Reshaping a minibinder for a Nudix hydrolase domain

The target is a Nudix hydrolase domain-containing protein from Paraburkholderia: MAMKHRATVICHEAGHVLLVARTLSRWALPGGRVKPGETLRDAALRELREETSLQAMNVTYLFQFGGIRTRHYVFVATLPGDAIPKPANEIERCGWFPVSRIASLPASVSTRGIVQLMGHAMGALKRPHEGMRAARRRLRKQNAGTLGAYEHAPTRKRGHAAKRGKRTLR

The starting design is a 64-residue minibinder: MTAEEIWEELKEYLAKYKDARWRKISENINILVLPLEDGFFVYLPEGPPTDEDLEKVYEEAKKE

Predicted structure:
Amino acid sequence: MAMKHRATVICHEAGHVLLVARTLSRWALPGGRVKPGETLRDAALRELREETSLQAMNVTYLFQFGGIRTRHYVFVATLPGDAIPKPANEIERCGWFPVSRIASLPASVSTRGIVQLMGHAMGALKRPHEGMRAARRRLRKQNAGTLGAYEHAPTRKRGHAAKRGKRTLR
Amino acid sequence: MTAEEIWEELKEYLAKYKDARWRKISENINILVLPLEDGFFVYLPEGPPTDEDLEKVYEEAKKE
Repeated sequence: MAMKHRATVICHEAGHVLLVARTLSRWALPGGRVKPGETLRDAALRELREETSLQAMNVTYLFQFGGIRTRHYVFVATLPGDAIPKPANEIERCGWFPVSRIASLPASVSTRGIVQLMGHAMGALKRPHEGMRAARRRLRKQNAGTLGAYEHAPTRKRGHAAKRGKRTLR
Repeated sequence: MTAEEIWEELKEYLAKYKDARWRKISENINILVLPLEDGFFVYLPEGPPTDEDLEKVYEEAKKE
């Protein structure tokens, strides 16, 4: 039996997690397979950078999650305070989603399971703080820059559509 | 939130819900089976994980 070993990364802020999607694909946590000669930690750092343009200050291993054919080695990333994700390489879209929204997103099965499990843990810690409004506003602004073409938004009629940054015209 | 805070909260959360079933697979490895939406399992180490522990687990898993 060929077991797939994947480094999988949680980026979390203000009750939101960062997700990525390839063209016409379900949402997933950033991550991928380990390359020859690469540690799982290095794979986590590399995949996050390659998929979202983020350079984490550190990633820390938490647990394994999976089933019969795939084992996720789940890490949490520590990001710089001014980090702004941008989809890169084969990733068409990325954005921040409230953990509570994962059940309604078209997400991969493992992503839904991991995020729901983390939602229980974060729920035990998550008492709403007044500062969270500002953080959530920042994440919405970042989403507008990375999800505008996916979610919705009238675009300027002079906008040049690129495949990865495509905008909807009015 | 730090990885250690997440790990402690996850451990504390799982301890409250005795429906989780621990299964001993080998002398040093336990699996916690949770009734998640699609029946996936979670493997949570007995203590806070270290990079050395991770590398040992990964190298052993590759032999399978």

The site centers on a target strand running from Thr60 to Gly66, which pairs with the binder's third strand through backbone hydrogen bonds. The binder's first helix covers a largely hydrophobic patch around target Leu62, Phe63, Leu117 and Ala121, while its second helix rests against target Leu40, Tyr61, Tyr73 and Phe75.

All structures and binding outcomes here are computed predictions, not assay results. Each step makes one or more substitutions in the parent, meaning the best binder so far.

The first step is Glu9Asp, in the first helix. Relative to the parent, it is predicted to bind worse. Glutamate lies against target Leu125, and aspartate keeps the charge on a shorter arm. Lost reach may matter, but the variant has no reliable pose to confirm it.

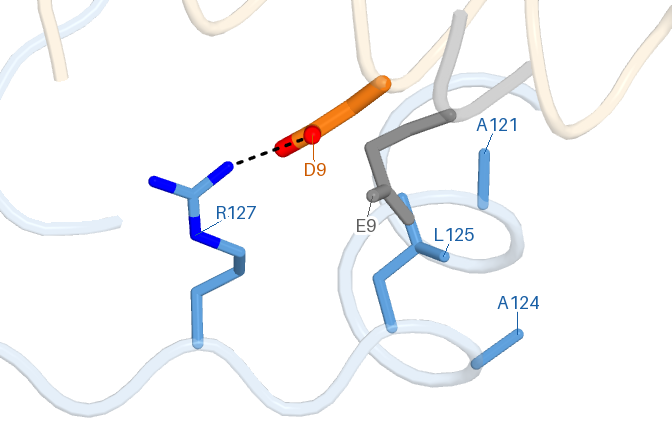
Glu9Asp near target Ala121 and Leu125, with the old side chain gray, the new one orange and target residues blue. These views use one predicted model apiece and draw its polar contacts as dashes; a bond that most other predictions lack is treated as absent in the text.

Leu10Asn, Phe40Tyr, Val42Ile and Leu54Trp come together, and affinity is estimated to be lower than the parent's. The original residues all meet hydrophobic surface, including target Phe63, Phe65 and Phe75. Added polarity or bulk could disturb that fit, but the variant cannot be placed confidently and no single substitution can be blamed.

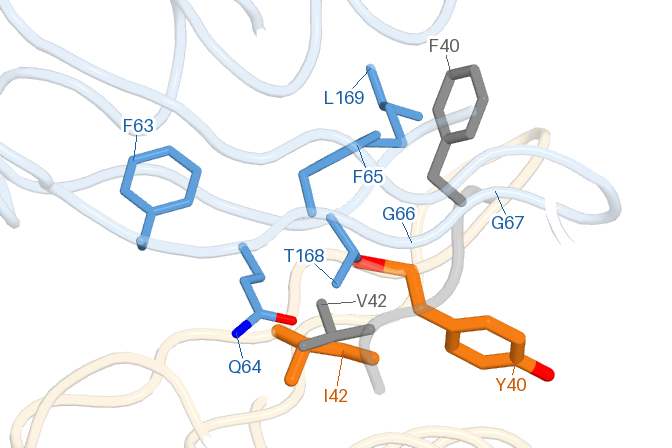
Phe40Tyr and Val42Ile beside target Phe63 through Gly67.

Next is Tyr13Arg, in the first helix, and its predicted binding is weaker than the parent's. Tyrosine both rests on target His120 and hydrogen-bonds to it. A flexible, charged arginine may be a poor stand-in for that ring, though its own placement is uncertain.

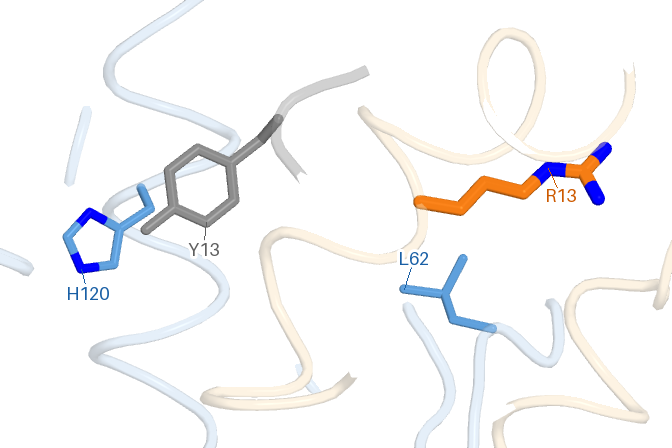
Tyr13Arg laid onto the parent's pose, with target Leu62 and His120.

With Ala3Tyr, Leu44Met, Pro49Val and Leu54Lys, the design is expected to bind worse than the parent. Beforehand, binder Ala3 touches target Thr60, binder Leu44 grazes target Leu62 and Phe63, and binder Pro49 and Leu54 share target Tyr61. No dependable pose emerges afterward. A charge at hydrophobic position 54 is one possible cause among several.

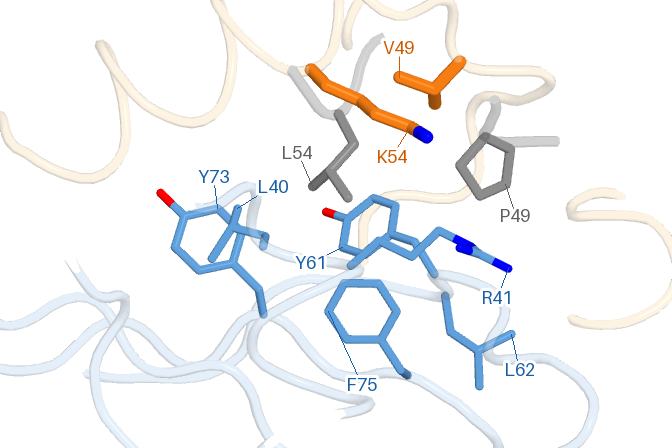
Leu54Lys and Pro49Val laid onto the parent's pose, near target Leu40, Tyr61 and Phe75.

The variant combining Glu9Lys, Glu37Gln, Asp38Gly and Val42Ile has an estimated affinity far higher than the parent's. Position 9 moves from target Leu125 to Ala121, and position 42 keeps target Phe65 and Leu117 but loses Phe63. Elsewhere, binder Tyr43 gains a hydrogen bond to target Arg71, and binder Ala61 meets target Tyr73.

Positions 37 and 38 make no lasting contact before or after. Removing acidic groups may help, or glycine may ease the turn into the third strand, but these effects are not separated. All four substitutions carry forward.

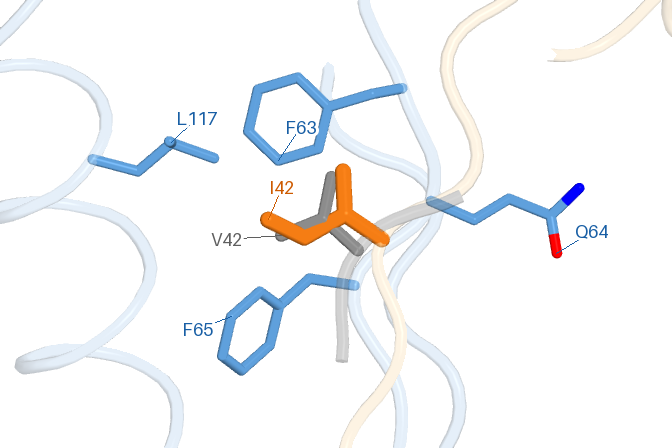
Val42Ile with target Phe63, Phe65 and Leu117.

For Tyr58Arg, in the second helix, computed binding is far weaker than the parent's. Tyrosine nestles among target His5, Val34, Leu40 and Tyr73, whereas arginine finds no stable partner. Nearby binder Ala61 also loses target Tyr73. This partly hydrophobic pocket appears to favor a broad, flat ring.

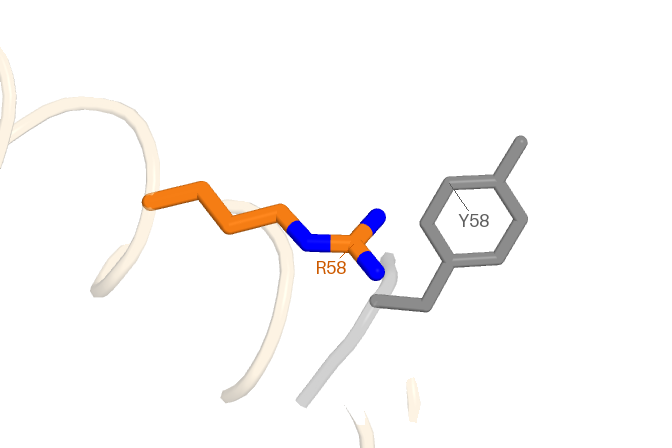
Tyr58Arg with the parent laid onto the new pose and no target residue close enough to draw.

Compared with the parent, Leu54Phe is predicted to bind much worse. Leucine fits against target Leu40, Tyr61 and Phe75, and phenylalanine loses Phe75 despite being larger. Binder Pro45 and Ala61 lose contacts too. Both side chains are hydrophobic, so shape is the likely issue: a rigid ring may keep the second helix from seating.

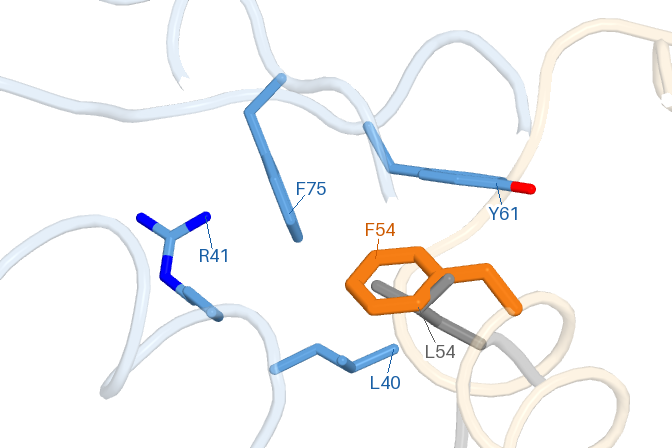
Leu54Phe among target Leu40, Tyr61 and Phe75.

Ile42Val restores the starting residue in the third strand, and estimated affinity rises above the parent's. Valine retains target Phe65 and Leu117 and regains Phe63, suggesting that isoleucine is a little too large here. This becomes the parent. It also implies that the earlier predicted gain came from among Glu9Lys, Glu37Gln and Asp38Gly.

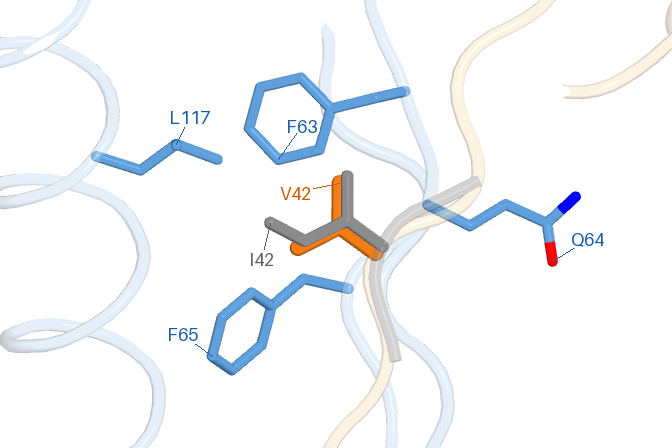
Ile42Val with target Phe63, Phe65 and Leu117.

With Lys56Glu, in the second helix, modelled binding is weaker than the parent's. Neither residue holds a target contact, yet binder Tyr43 loses its hydrogen bond to target Arg71, and packing against target Met118 and Tyr73 diminishes. The charge reversal may act indirectly; local contacts do not explain it.

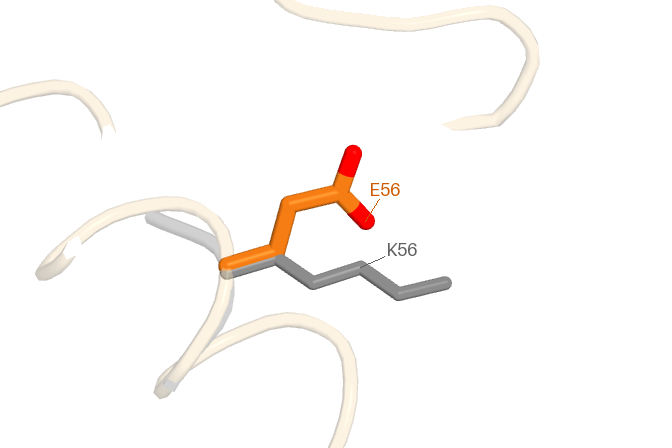
Lys56Glu, with no target residue close enough to draw.

Val42Ser is expected to bind far worse than the parent. Where valine sits snugly against target Phe63, Phe65 and Leu117, serine only skims the target strand. Binder Leu36 and Phe40 also let go of target Phe65. A small polar group likely leaves this hydrophobic center underfilled and unsettles its neighbors.

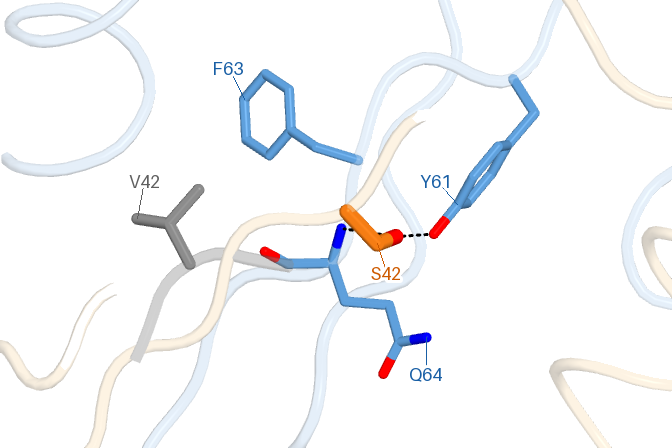
Val42Ser near target Tyr61, Phe63 and Gln64, with the parent laid onto the new pose.

The Tyr58Leu variant's affinity is estimated to be far below the parent's. Leucine keeps none of tyrosine's contacts with target His5, Val34, Leu40 and Tyr73. Taken with the arginine result, this suggests that the pocket needs the reach and shape of an aromatic ring, and that hydrophobicity alone is insufficient.

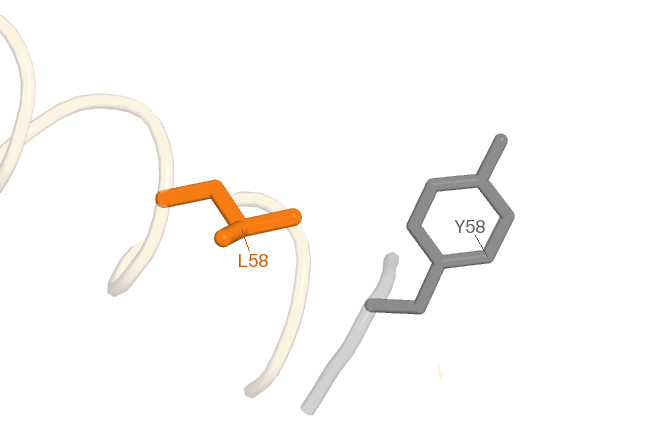
Tyr58Leu with the parent laid onto the new pose and no target residue within drawing range.

Ala3Leu changes the start of the first helix, and predicted binding is weaker than the parent's. Leucine keeps alanine's contact with target Thr60 and adds Leu62, while distant binder Ala61 loses target Tyr73. The extra bulk may nudge the binder, so an added contact need not be a net gain.

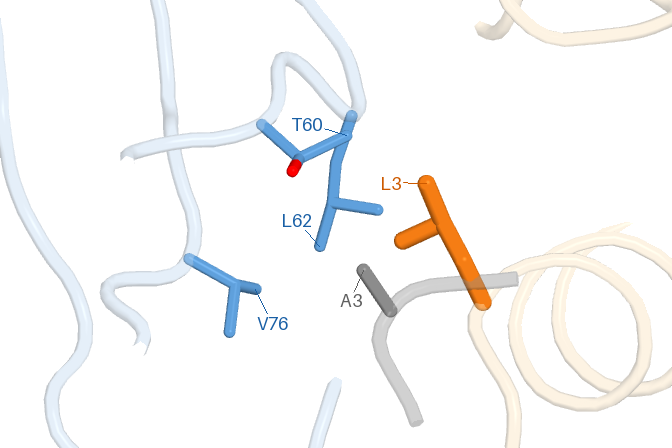
Ala3Leu beside target Thr60, Leu62 and Val76.

Carrying Tyr13Lys, Phe41Leu, Leu54Val and Glu55Asp, the design is predicted to bind much worse than the parent. The original residues span the site, from binder Tyr13 on target His120, through binder Phe41 paired with target Gly66, to binder Leu54 and Glu55 at target Leu40. Shorter side chains might fall short there, but without a trustworthy pose the cause stays open.

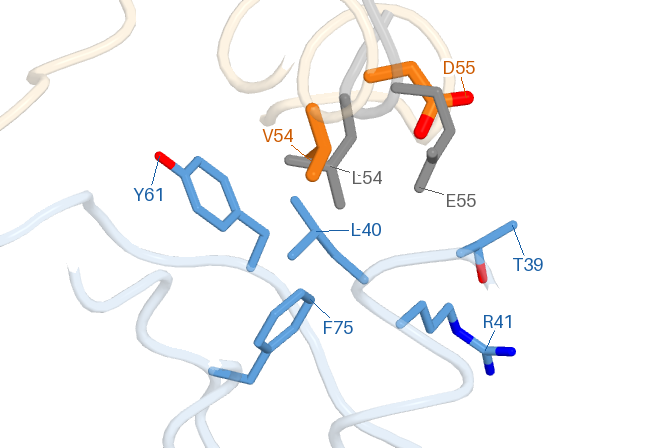
Leu54Val and Glu55Asp with target Thr39, Leu40, Tyr61 and Phe75.

For Lys9Ile, estimated affinity is close to the parent's. Isoleucine keeps lysine's contact with target Ala121 and extends to Ala124 and Leu125. The extra packing brings no clear benefit, and a positive charge seems unnecessary here. The parent keeps lysine.

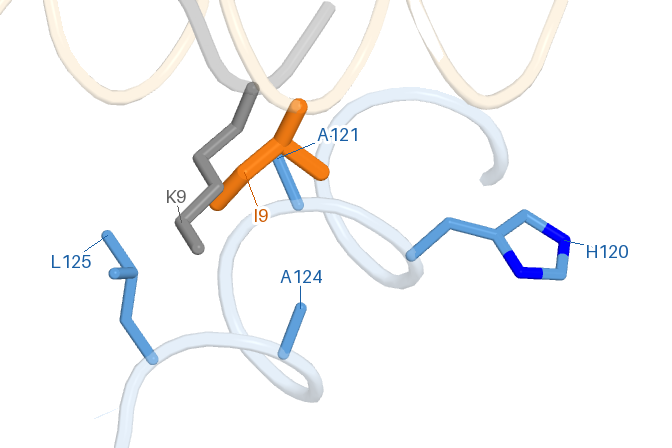
Lys9Ile beside target Ala121, Ala124 and Leu125.

Tyr43Lys alters the third strand, and its computed binding is stronger than the parent's. The backbone hydrogen bond to target Gln64 survives, while tyrosine's contacts with target Arg71 disappear. Binder Phe41 now settles against target Gln64, Gly66 and Arg71, so removing one ring may make room for another. Lysine carries forward.

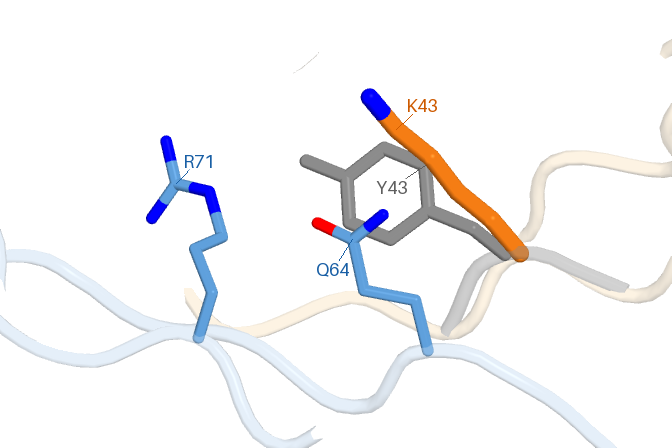
Tyr43Lys with target Gln64 and Arg71.

With Trp7Tyr, Glu27Asp, Asn30Thr and Glu46Leu together, the design is predicted to bind better than the parent. Position 7 only brushes target Leu62 with either ring, and the others have no persistent target contact. Binder Ile6 loses target Met118, and binder Lys43 approaches the like-charged target Arg71. These contacts do not explain the gain, but all four substitutions join the parent.

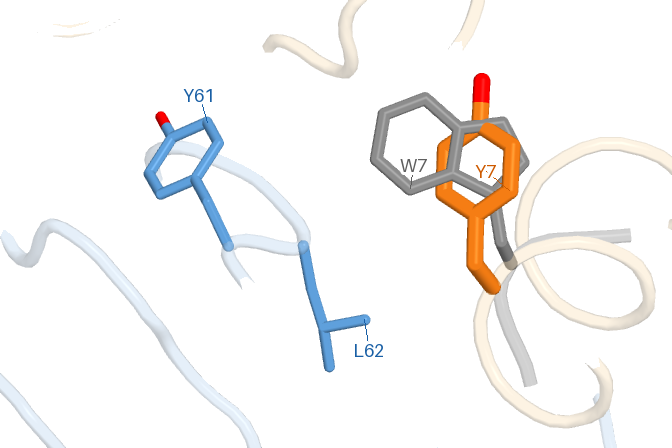
Trp7Tyr near target Tyr61 and Leu62.

Tyr58Phe, Ala61Gly, Lys62Tyr and Glu64Asp give an estimated affinity lower than the parent's. Phenylalanine stays in the pocket but loses target Val34, and glycine gives up alanine's contact with target Tyr73. Position 62 still touches target His5, and position 64 keeps its salt bridge to target Arg71. The missing hydroxyl or a helix loosened by glycine could contribute, though neither is tested alone.

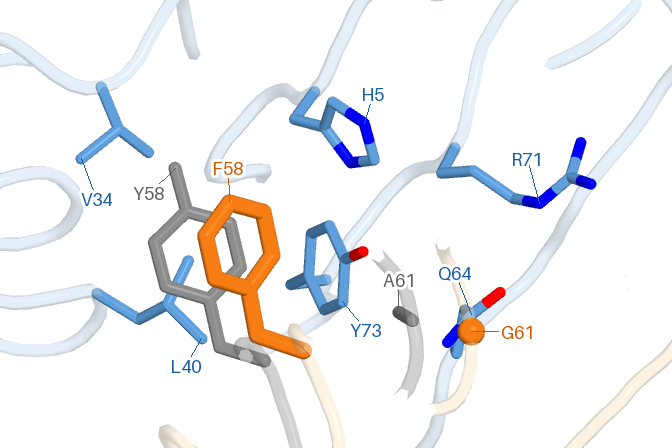
Tyr58Phe and Ala61Gly with target His5, Val34, Leu40, Arg71 and Tyr73.

For Leu44Ser, in the third strand, predicted binding is far weaker than the parent's. Leucine leans on target Phe63, while serine has no regular partner. The whole binder shifts: its Phe40 backbone now pairs with target Gln64, and its Met1, Ala3 and Leu10 lose contacts. Leucine may help hold the strand in register.

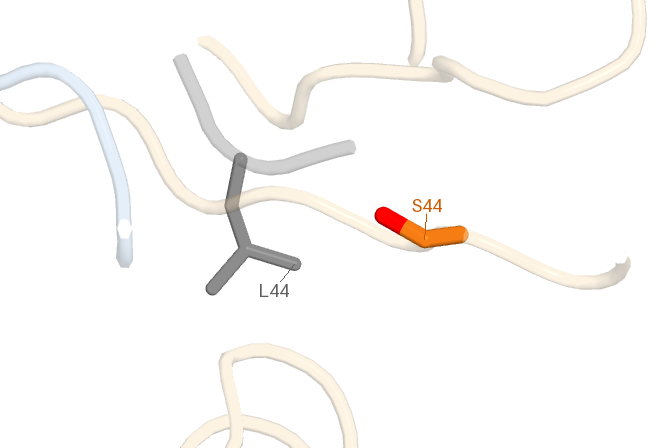
Leu44Ser with the parent laid onto the new pose and no target residue near enough to show.

Against the parent, the combination of Ala3Tyr, Lys9Arg, Leu10Ile and Leu54Asn is expected to bind far worse. Position 3 stays on target Thr60, position 9 trades target Met122 for Ala121, and position 10 loses target Leu62. Asparagine at 54 keeps target Tyr61 but drops Leu40 and Phe75. A polar amide plausibly suits that patch poorly, although the other substitutions may share the blame.

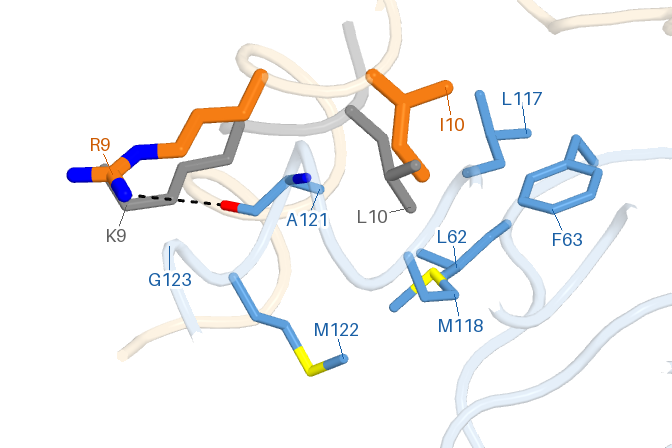
Leu10Ile and Lys9Arg with target Leu62, Phe63, Leu117, Ala121 and Met122.

The best design overall carries Trp7Tyr, Glu9Lys, Glu27Asp, Asn30Thr, Glu37Gln, Asp38Gly, Tyr43Lys and Glu46Leu. It has a confidently modelled interface and is predicted to bind far better than the start.

Its sequence is: MTAEEIYEKLKEYLAKYKDARWRKISDNITILVLPLQGGFFVKLPLGPPTDEDLEKVYEEAKKE

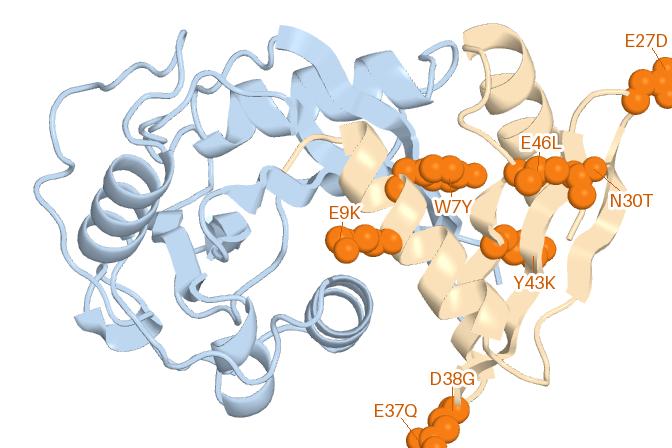
The final complex, with the target pale blue, the binder pale orange and side chains that differ from the start as orange spheres.

The predictions favor a binder whose strand pairs with target Gln64 and Gly66, flanked by closely fitted hydrophobic side chains. On that binder strand, they prefer valine at 42 for target Phe63, Phe65 and Leu117, leucine at 44, and lysine over tyrosine at 43, perhaps to give binder Phe41 room. In the second helix, they favor leucine at 54 for target Leu40, Tyr61 and Phe75, and tyrosine at 58 for the pocket by target His5 and Tyr73. In the binder's first helix, they favor a small Ala3, a hydrophobic Leu10 and an aromatic Tyr13, although position 10 is never varied alone. Position 9 accepts lysine or isoleucine.

The changes to avoid, by these predictions, are small polar residues at binder positions 42 and 44, loss of the ring at 13 or 58, extra bulk at 3, 42 or 54, and an acid in place of Lys56. At the main contact points, a matching shape appears to count for more than a larger hydrophobic side chain.